The site on this nuclear transport factor 2 family protein from Alphaproteobacteria posed a problem of mixed chemistry. Its strands and adjoining loops offered small nonpolar side chains, a tyrosine ring and backbone groups, interspersed with charged residues. A binder had to cover the nonpolar patches without leaving the polar groups short of partners. Every structure here was a model, and each verdict on binding came from calculation rather than measurement.

Target sequence: MSAGEWLKAYAHCYETLTEESLDSVAALLAEDVRFSDPFSDVTGRDQVVAIFRHMYEAMENPAFEILGSAVGEPACYLKWRMTGRVKSAGRREIEIVGVSEVEFDGAGLVTRHIDHWDAASQVFGLFPVLGSLLRWLGRGFAPGK

Starting minibinder sequence: GKTLKEIVIGADRSILIETVETFDEFVDKIEERRREYNVLDKDMKVEEKDGKTTYTLTLWIEN

The binder met the target mainly through its first helix, including positions 23 to 34, and its third strand, including positions 42 to 48, with Tyr55 reaching in from the fourth strand. Residues numbered 68 and above belonged to the target. Each design was made from, and compared with, the best one so far, called the working design.

Arg34Ile came out far behind the starting design in the prediction. In the binder's helix, Arg34 had rested against target Pro74, hydrogen-bonded to Tyr77 and formed a salt bridge with Glu101. The variant could not be placed reliably, but a short, branched hydrocarbon plausibly lacked both the reach and the polar tip for that role.

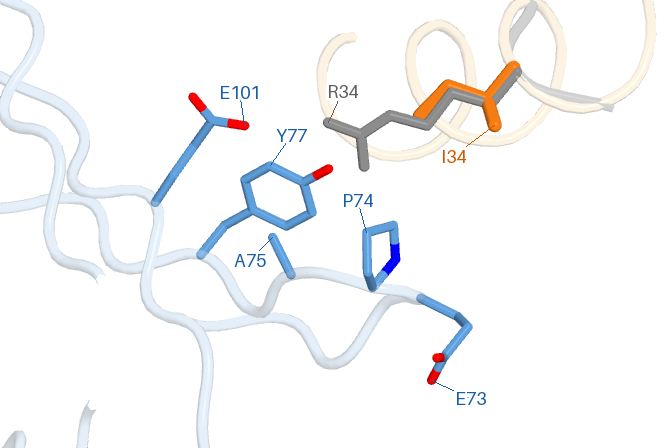
Arg34Ile laid onto the earlier pose, with the old side chain gray, the new one orange and target residues including Pro74, Tyr77 and Glu101 blue. The close-ups each come from a single predicted structure, whose polar contacts are dashed; the description keeps to bonds found in a majority of the models.

With Phe23Ile, predicted binding was weaker. The ring of this helix residue had covered target Gly68, Ser69, Ala70, Tyr77, Leu78, Lys79 and Val99. No dependable model of the variant complex emerged, though isoleucine presumably could not spread across that patch as a flat ring did.

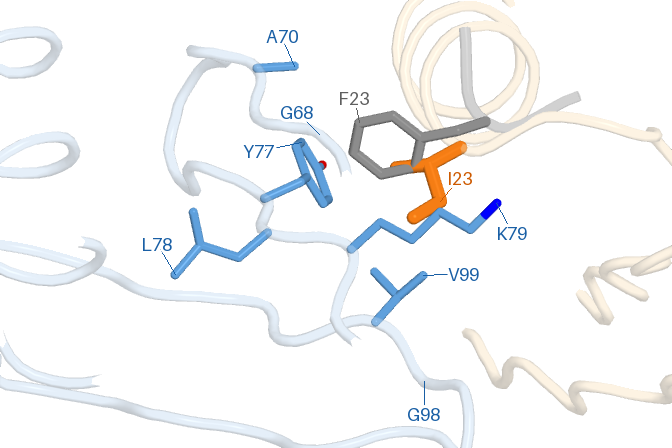
Phe23Ile overlaid on the earlier pose, near target Gly68, Ala70, Tyr77, Lys79 and Val99.

Phe26Asn was strongly disfavored by the calculation. Phe26, about one helical turn from Phe23, had touched target Val99, and without it the binder's position became uncertain. A polar amide would suit a valine surface poorly, and the ring may also have supported the binder's own fold.

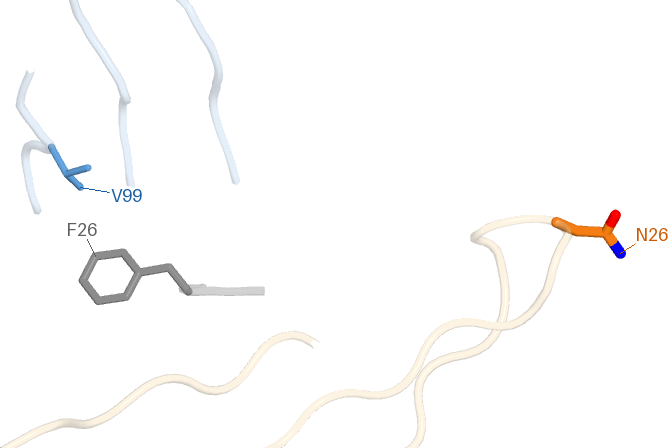
Phe26Asn overlaid on the earlier pose, beside target Val99.

Glu31Lys + Glu48Leu came out ahead in the prediction and became the working design. In the helix, Glu31 had touched target Gly72 and Tyr77 and hydrogen-bonded to Tyr77 and the Glu73 backbone, whereas Lys31 bonded to the backbone of Val71. In the strand, Leu48 kept the glutamate's contact with target Gln122 but not with Val97. Elsewhere, binder Met44 gained contact with Tyr77, and Tyr55 stopped leaning against Lys79. Shedding negative charge near an acidic surface may have helped, but neither replacement could be credited separately.

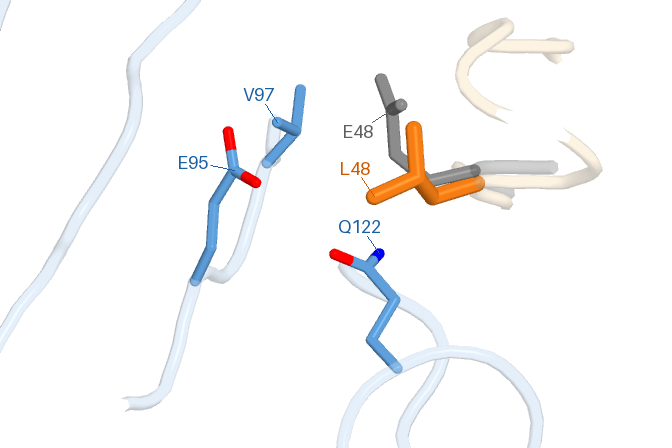
Glu48Leu with target Glu95, Val97 and Gln122.

Met44Ile made predicted binding stronger and was carried forward. Like the methionine, Ile44 lay against target Glu101 and His116 and made a backbone hydrogen bond to His116. It gave up contact with Tyr77, which binder Phe26 now touched. Isoleucine is less flexible and well suited to strands, so it may have steadied this part of the binder.

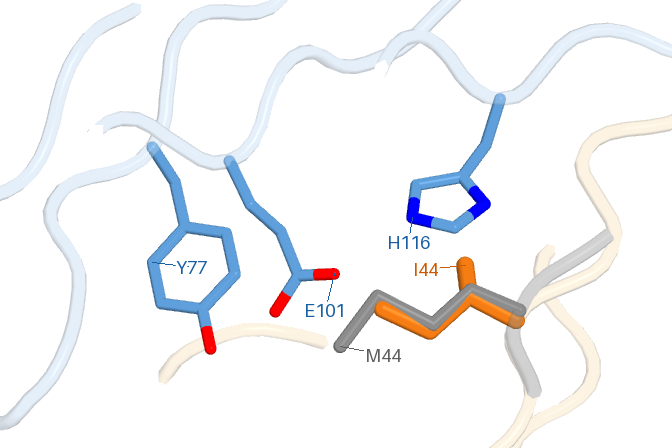
Met44Ile with target Tyr77, Glu101 and His116.

Lys31Ala left predicted binding about the same, and the working design kept its lysine. The hydrogen bond to the target's Val71 backbone disappeared, and alanine made no persistent contact in its place. That bond, and the lysine's charge, therefore seemed to contribute little.

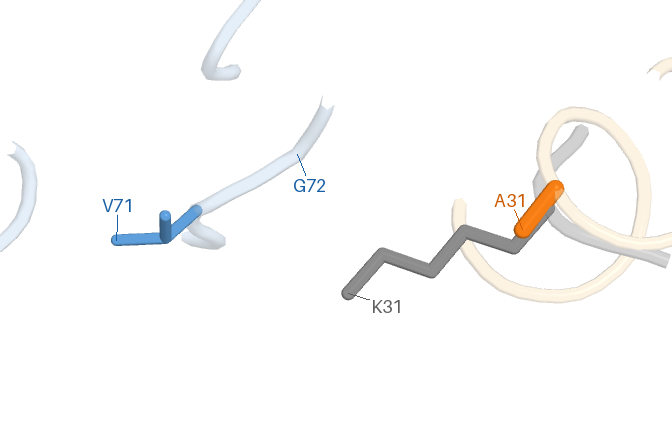
Lys31Ala beside target Val71 and Gly72.

Under Phe23Met, the design fell far behind in the prediction. The ring's broad contact with the target, from Gly68 across to Val99, gave way to an unreliable placement. Methionine is nonpolar and fairly large, so the result suggested that shape and rigidity mattered here as well.

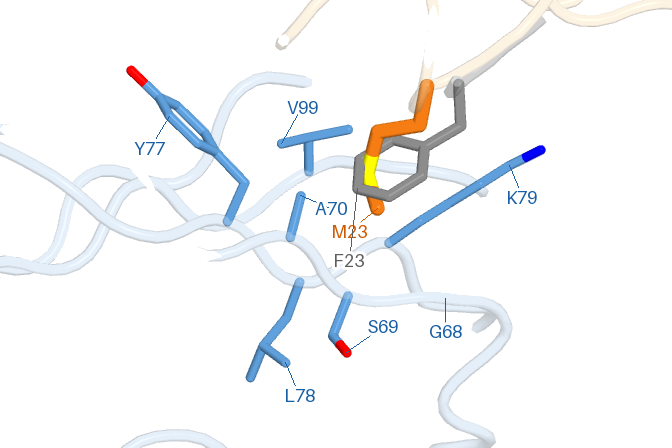
Phe23Met among target Gly68 to Ala70, Tyr77 to Lys79 and Val99.

Phe23Leu also gave much weaker predicted binding. Leucine still reached target Gly68, Ser69 and Ala70 but lost Tyr77, Leu78, Lys79 and Val99, covering only one side of the patch. Other contacts shifted: binder Thr53 touched and hydrogen-bonded to Lys79 while Tyr55 lost its bond there, Leu48 met Val97, Ile44 left Glu101 and Glu47 left Asp118. The new contacts apparently could not compensate for the missing ring.

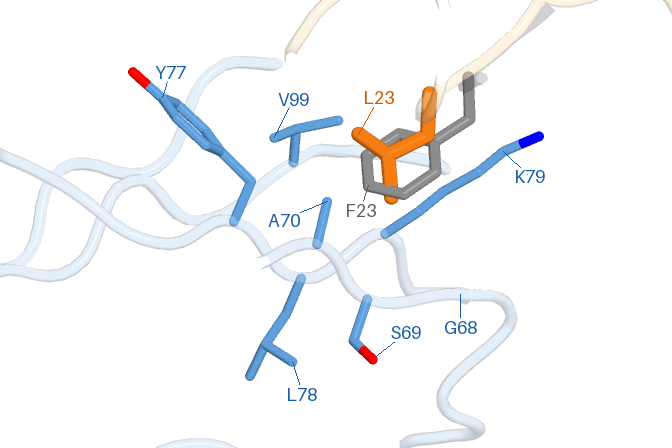
Phe23Leu among target Gly68 to Ala70, Tyr77 to Lys79 and Val99.

The calculation strongly disfavored Phe23Ser + Glu47Tyr. Serine put a small polar group where the ring had been, while tyrosine removed a strand glutamate that sat against the like-charged target Asp118. The complex could not be modelled with confidence. Earlier results made position 23 the likely cause, leaving the effect of Glu47Tyr unknown.

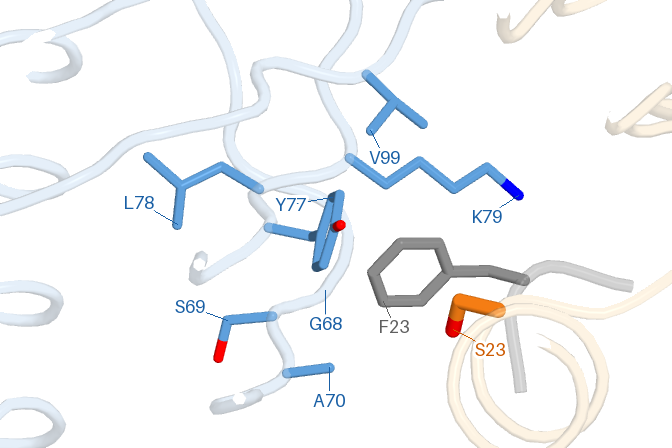
Phe23Ser among target Gly68 to Ala70, Tyr77 to Lys79 and Val99.

Predicted binding was much weaker with Ile30Asp. Ile30 had pressed against target Tyr77 from the binder's helix, and the variant found no trustworthy arrangement. Aspartate would be costly to shield from water beside an aromatic ring, and it is also a poor helix former.

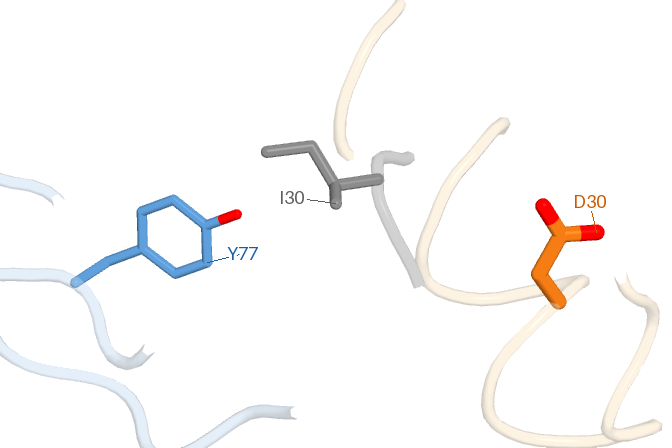
Ile30Asp overlaid on the earlier pose, beside target Tyr77.

Lys31Tyr was favored by the calculation and joined the working design. Where lysine had only bonded to the target's Val71 backbone, tyrosine nestled against Val71, Gly72 and Tyr77 and hydrogen-bonded to the backbone at Gly72 and Ala75. A ring with a polar tip seemed to suit this loop, offering both surface contact and a partner for backbone groups. Binder Phe23 lost its touch on Ala70.

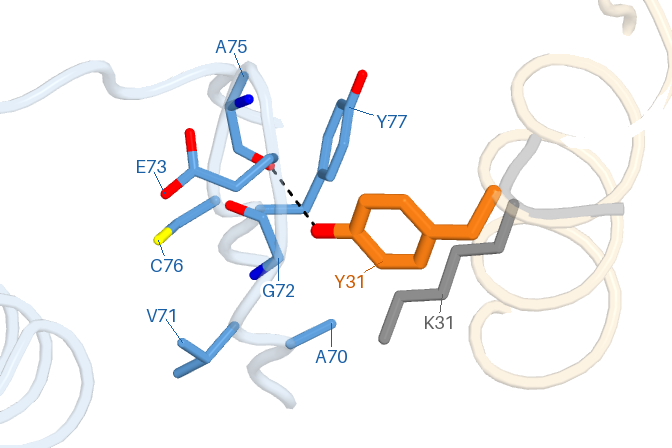
Lys31Tyr with target Val71, Gly72, Ala75, Tyr77 and their neighbors.

Phe23Ile + Arg34Ile came out far behind in the prediction. It removed both the broad ring contact and the arginine, which by then touched only target Pro74, and no convincing complex was obtained. Each replacement had been disfavored alone in the starting design, and the changes adopted since did not rescue the pair.

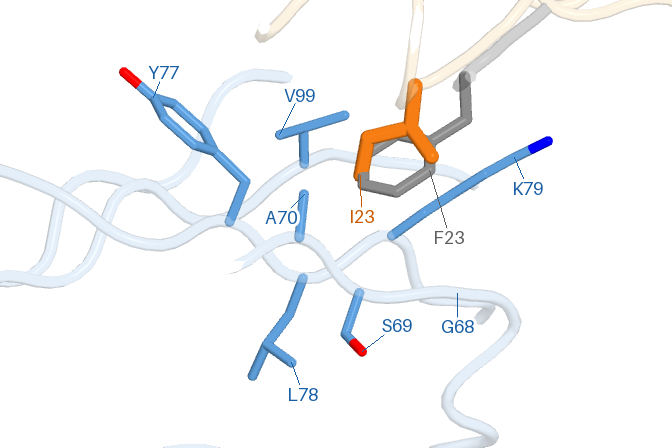
Phe23Ile among target Gly68, Ser69, Tyr77 to Lys79 and Val99.

Tyr55Trp weakened predicted binding. Tyr55, in the fourth strand, had touched target Val99 and hydrogen-bonded to Lys79, while tryptophan touched both without the bond. Binder Ile44 also lost its Glu101 contact and its backbone bond to His116, and Val46 lost Val99. The bulkier ring may have nudged the third strand out of place.

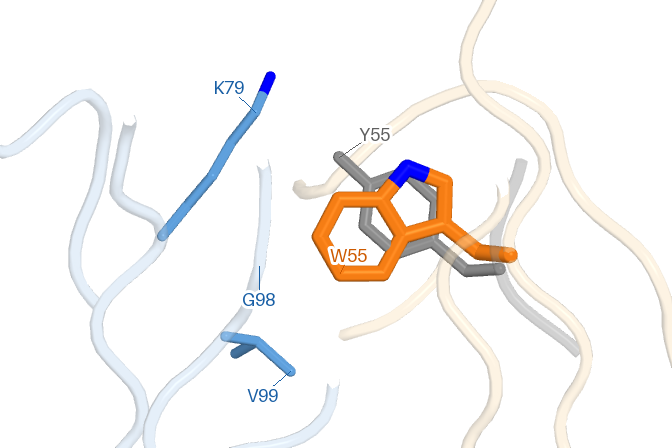
Tyr55Trp with target Lys79, Gly98 and Val99.

Leu48Ile made no appreciable difference to predicted binding, so leucine stayed. Both residues touched target Gln122 and made a backbone hydrogen bond to Ser121. That bond needed no particular side chain, which may explain why the two isomers performed alike.

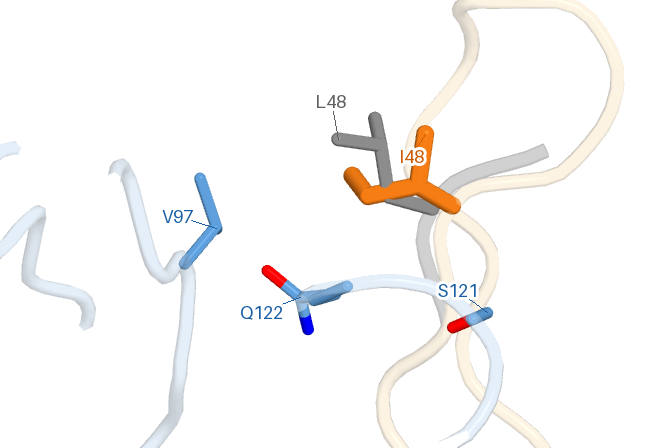
Leu48Ile with target Val97, Ser121 and Gln122.

Ile30Asp + Ile44Leu was heavily disfavored by the calculation. Ile30 had met target Tyr77, and Ile44 had met Glu101 and His116, but the variant's placement was too uncertain to show what survived. Since Ile30Asp alone had already caused a large predicted loss, leucine at 44 could not be judged.

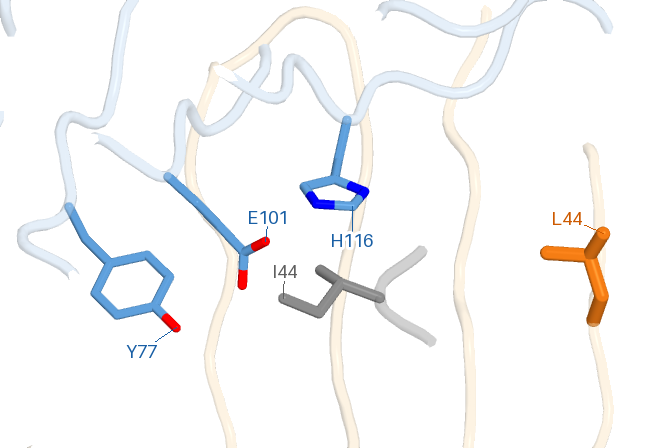
Ile44Leu overlaid on the earlier pose, near target Tyr77, Glu101 and His116.

For Arg34Glu + Tyr55Arg, predicted binding was far weaker. The original residues had engaged target Pro74 and, through Tyr55, Lys79 and Val99, and the variant yielded no reliable geometry. Glutamate at 34 might have been repelled by target Glu101, and arginine at 55 by Lys79, but their effects could not be separated.

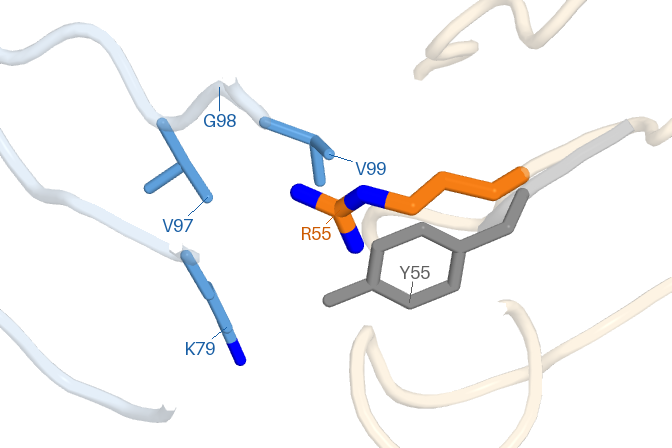
Tyr55Arg overlaid on the earlier pose, near target Lys79, Val97 and Val99.

Phe23Ala put the design far behind in the prediction. A methyl group could hardly cover the target surface from Gly68 to Val99 that the ring had occupied, and the binder no longer settled into a credible position. This fitted the inference that the patch called for a broad, flat side chain.

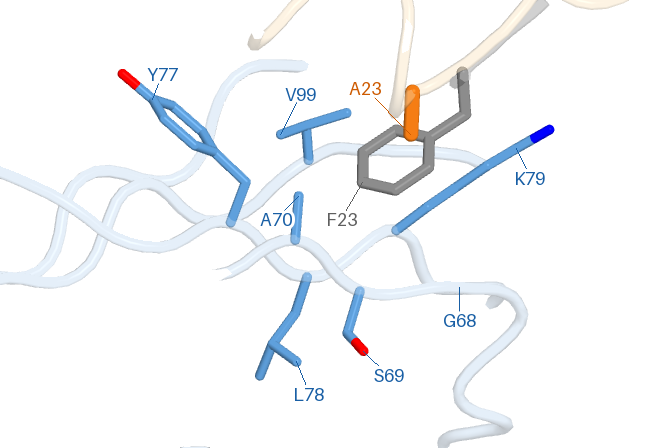
Phe23Ala among target Gly68, Ser69, Tyr77 to Lys79 and Val99.

Arg34Met was disfavored by the calculation. Methionine preserved the contact with target Pro74. Binder Phe26 lost Tyr77, while Val46 gained Val97 and Tyr55 came to rest against Lys79. These contacts did not clearly explain the loss. Together with the isoleucine result, it suggested that length helped and that positive charge near target Glu73 and Glu101 mattered even without a salt bridge.

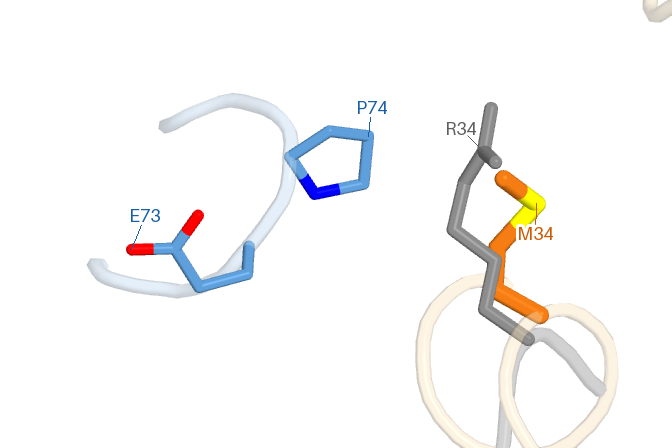
Arg34Met beside target Glu73 and Pro74.

Val27Ile came out about level in the prediction and was not adopted. Either side chain reached from the helix to target Ala70 and Tyr77, so the extra carbon found no new partner.

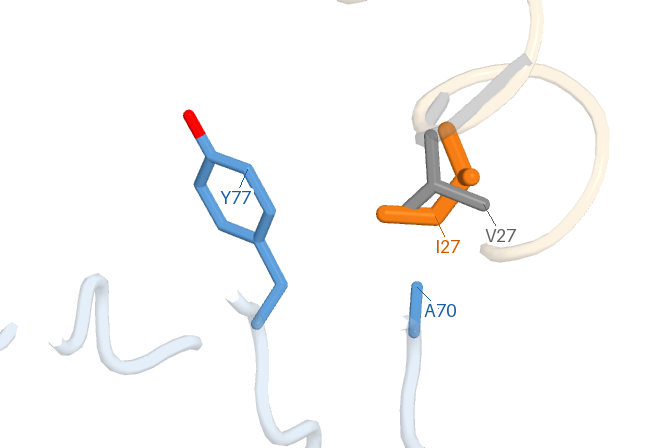
Val27Ile with target Ala70 and Tyr77.

The best design overall was the one reached with Lys31Tyr. It differed from the start by Glu31Tyr + Met44Ile + Glu48Leu, its predicted binding was far stronger, and its interface was modelled with confidence.

Final sequence: GKTLKEIVIGADRSILIETVETFDEFVDKIYERRREYNVLDKDIKVELKDGKTTYTLTLWIEN

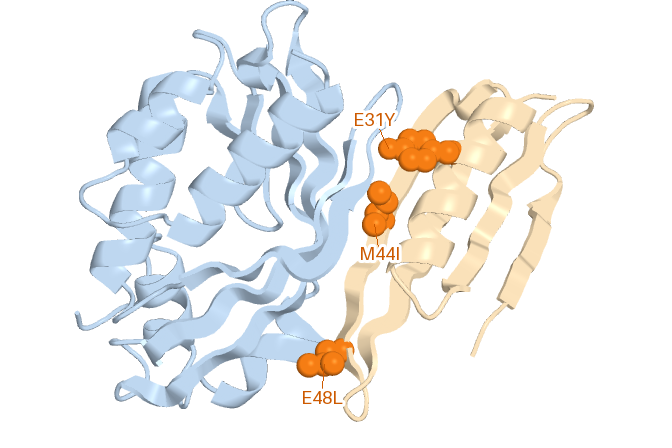
The whole final complex, with the target pale blue, the binder pale orange and the side chains that differ from the start as orange spheres.

Along the binder's helix, the predictions favored phenylalanine at 23, spanning the target patch from Gly68 and Ser69 to Tyr77, Leu78, Lys79 and Val99. Every substitute tried there was disfavored, even the nonpolar ones. They also favored a nonpolar cluster around target Tyr77, made of Phe26, valine or isoleucine at 27, and Ile30. Tyrosine at 31 suited the target's Val71 to Ala75 loop, and a long, positive arginine at 34 suited the surroundings of Pro74.

Along the strands, the predictions favored isoleucine over methionine at 44, against target His116, and accepted leucine or isoleucine at 48. Tyrosine at 55 was preferred to tryptophan, probably for its size and its bond to target Lys79. Binder Lys42, paired with Glu101, and Val46, backbone-bonded to Asp118 and Gln122, were part of the interface but never varied, and the like-charge contact of Glu47 with Asp118 was never tested alone. By these calculations, the changes to avoid were losing the ring at 23, placing small polar or acidic groups at 26 or 30, replacing Arg34 with a nonpolar side chain, and enlarging the ring at 55.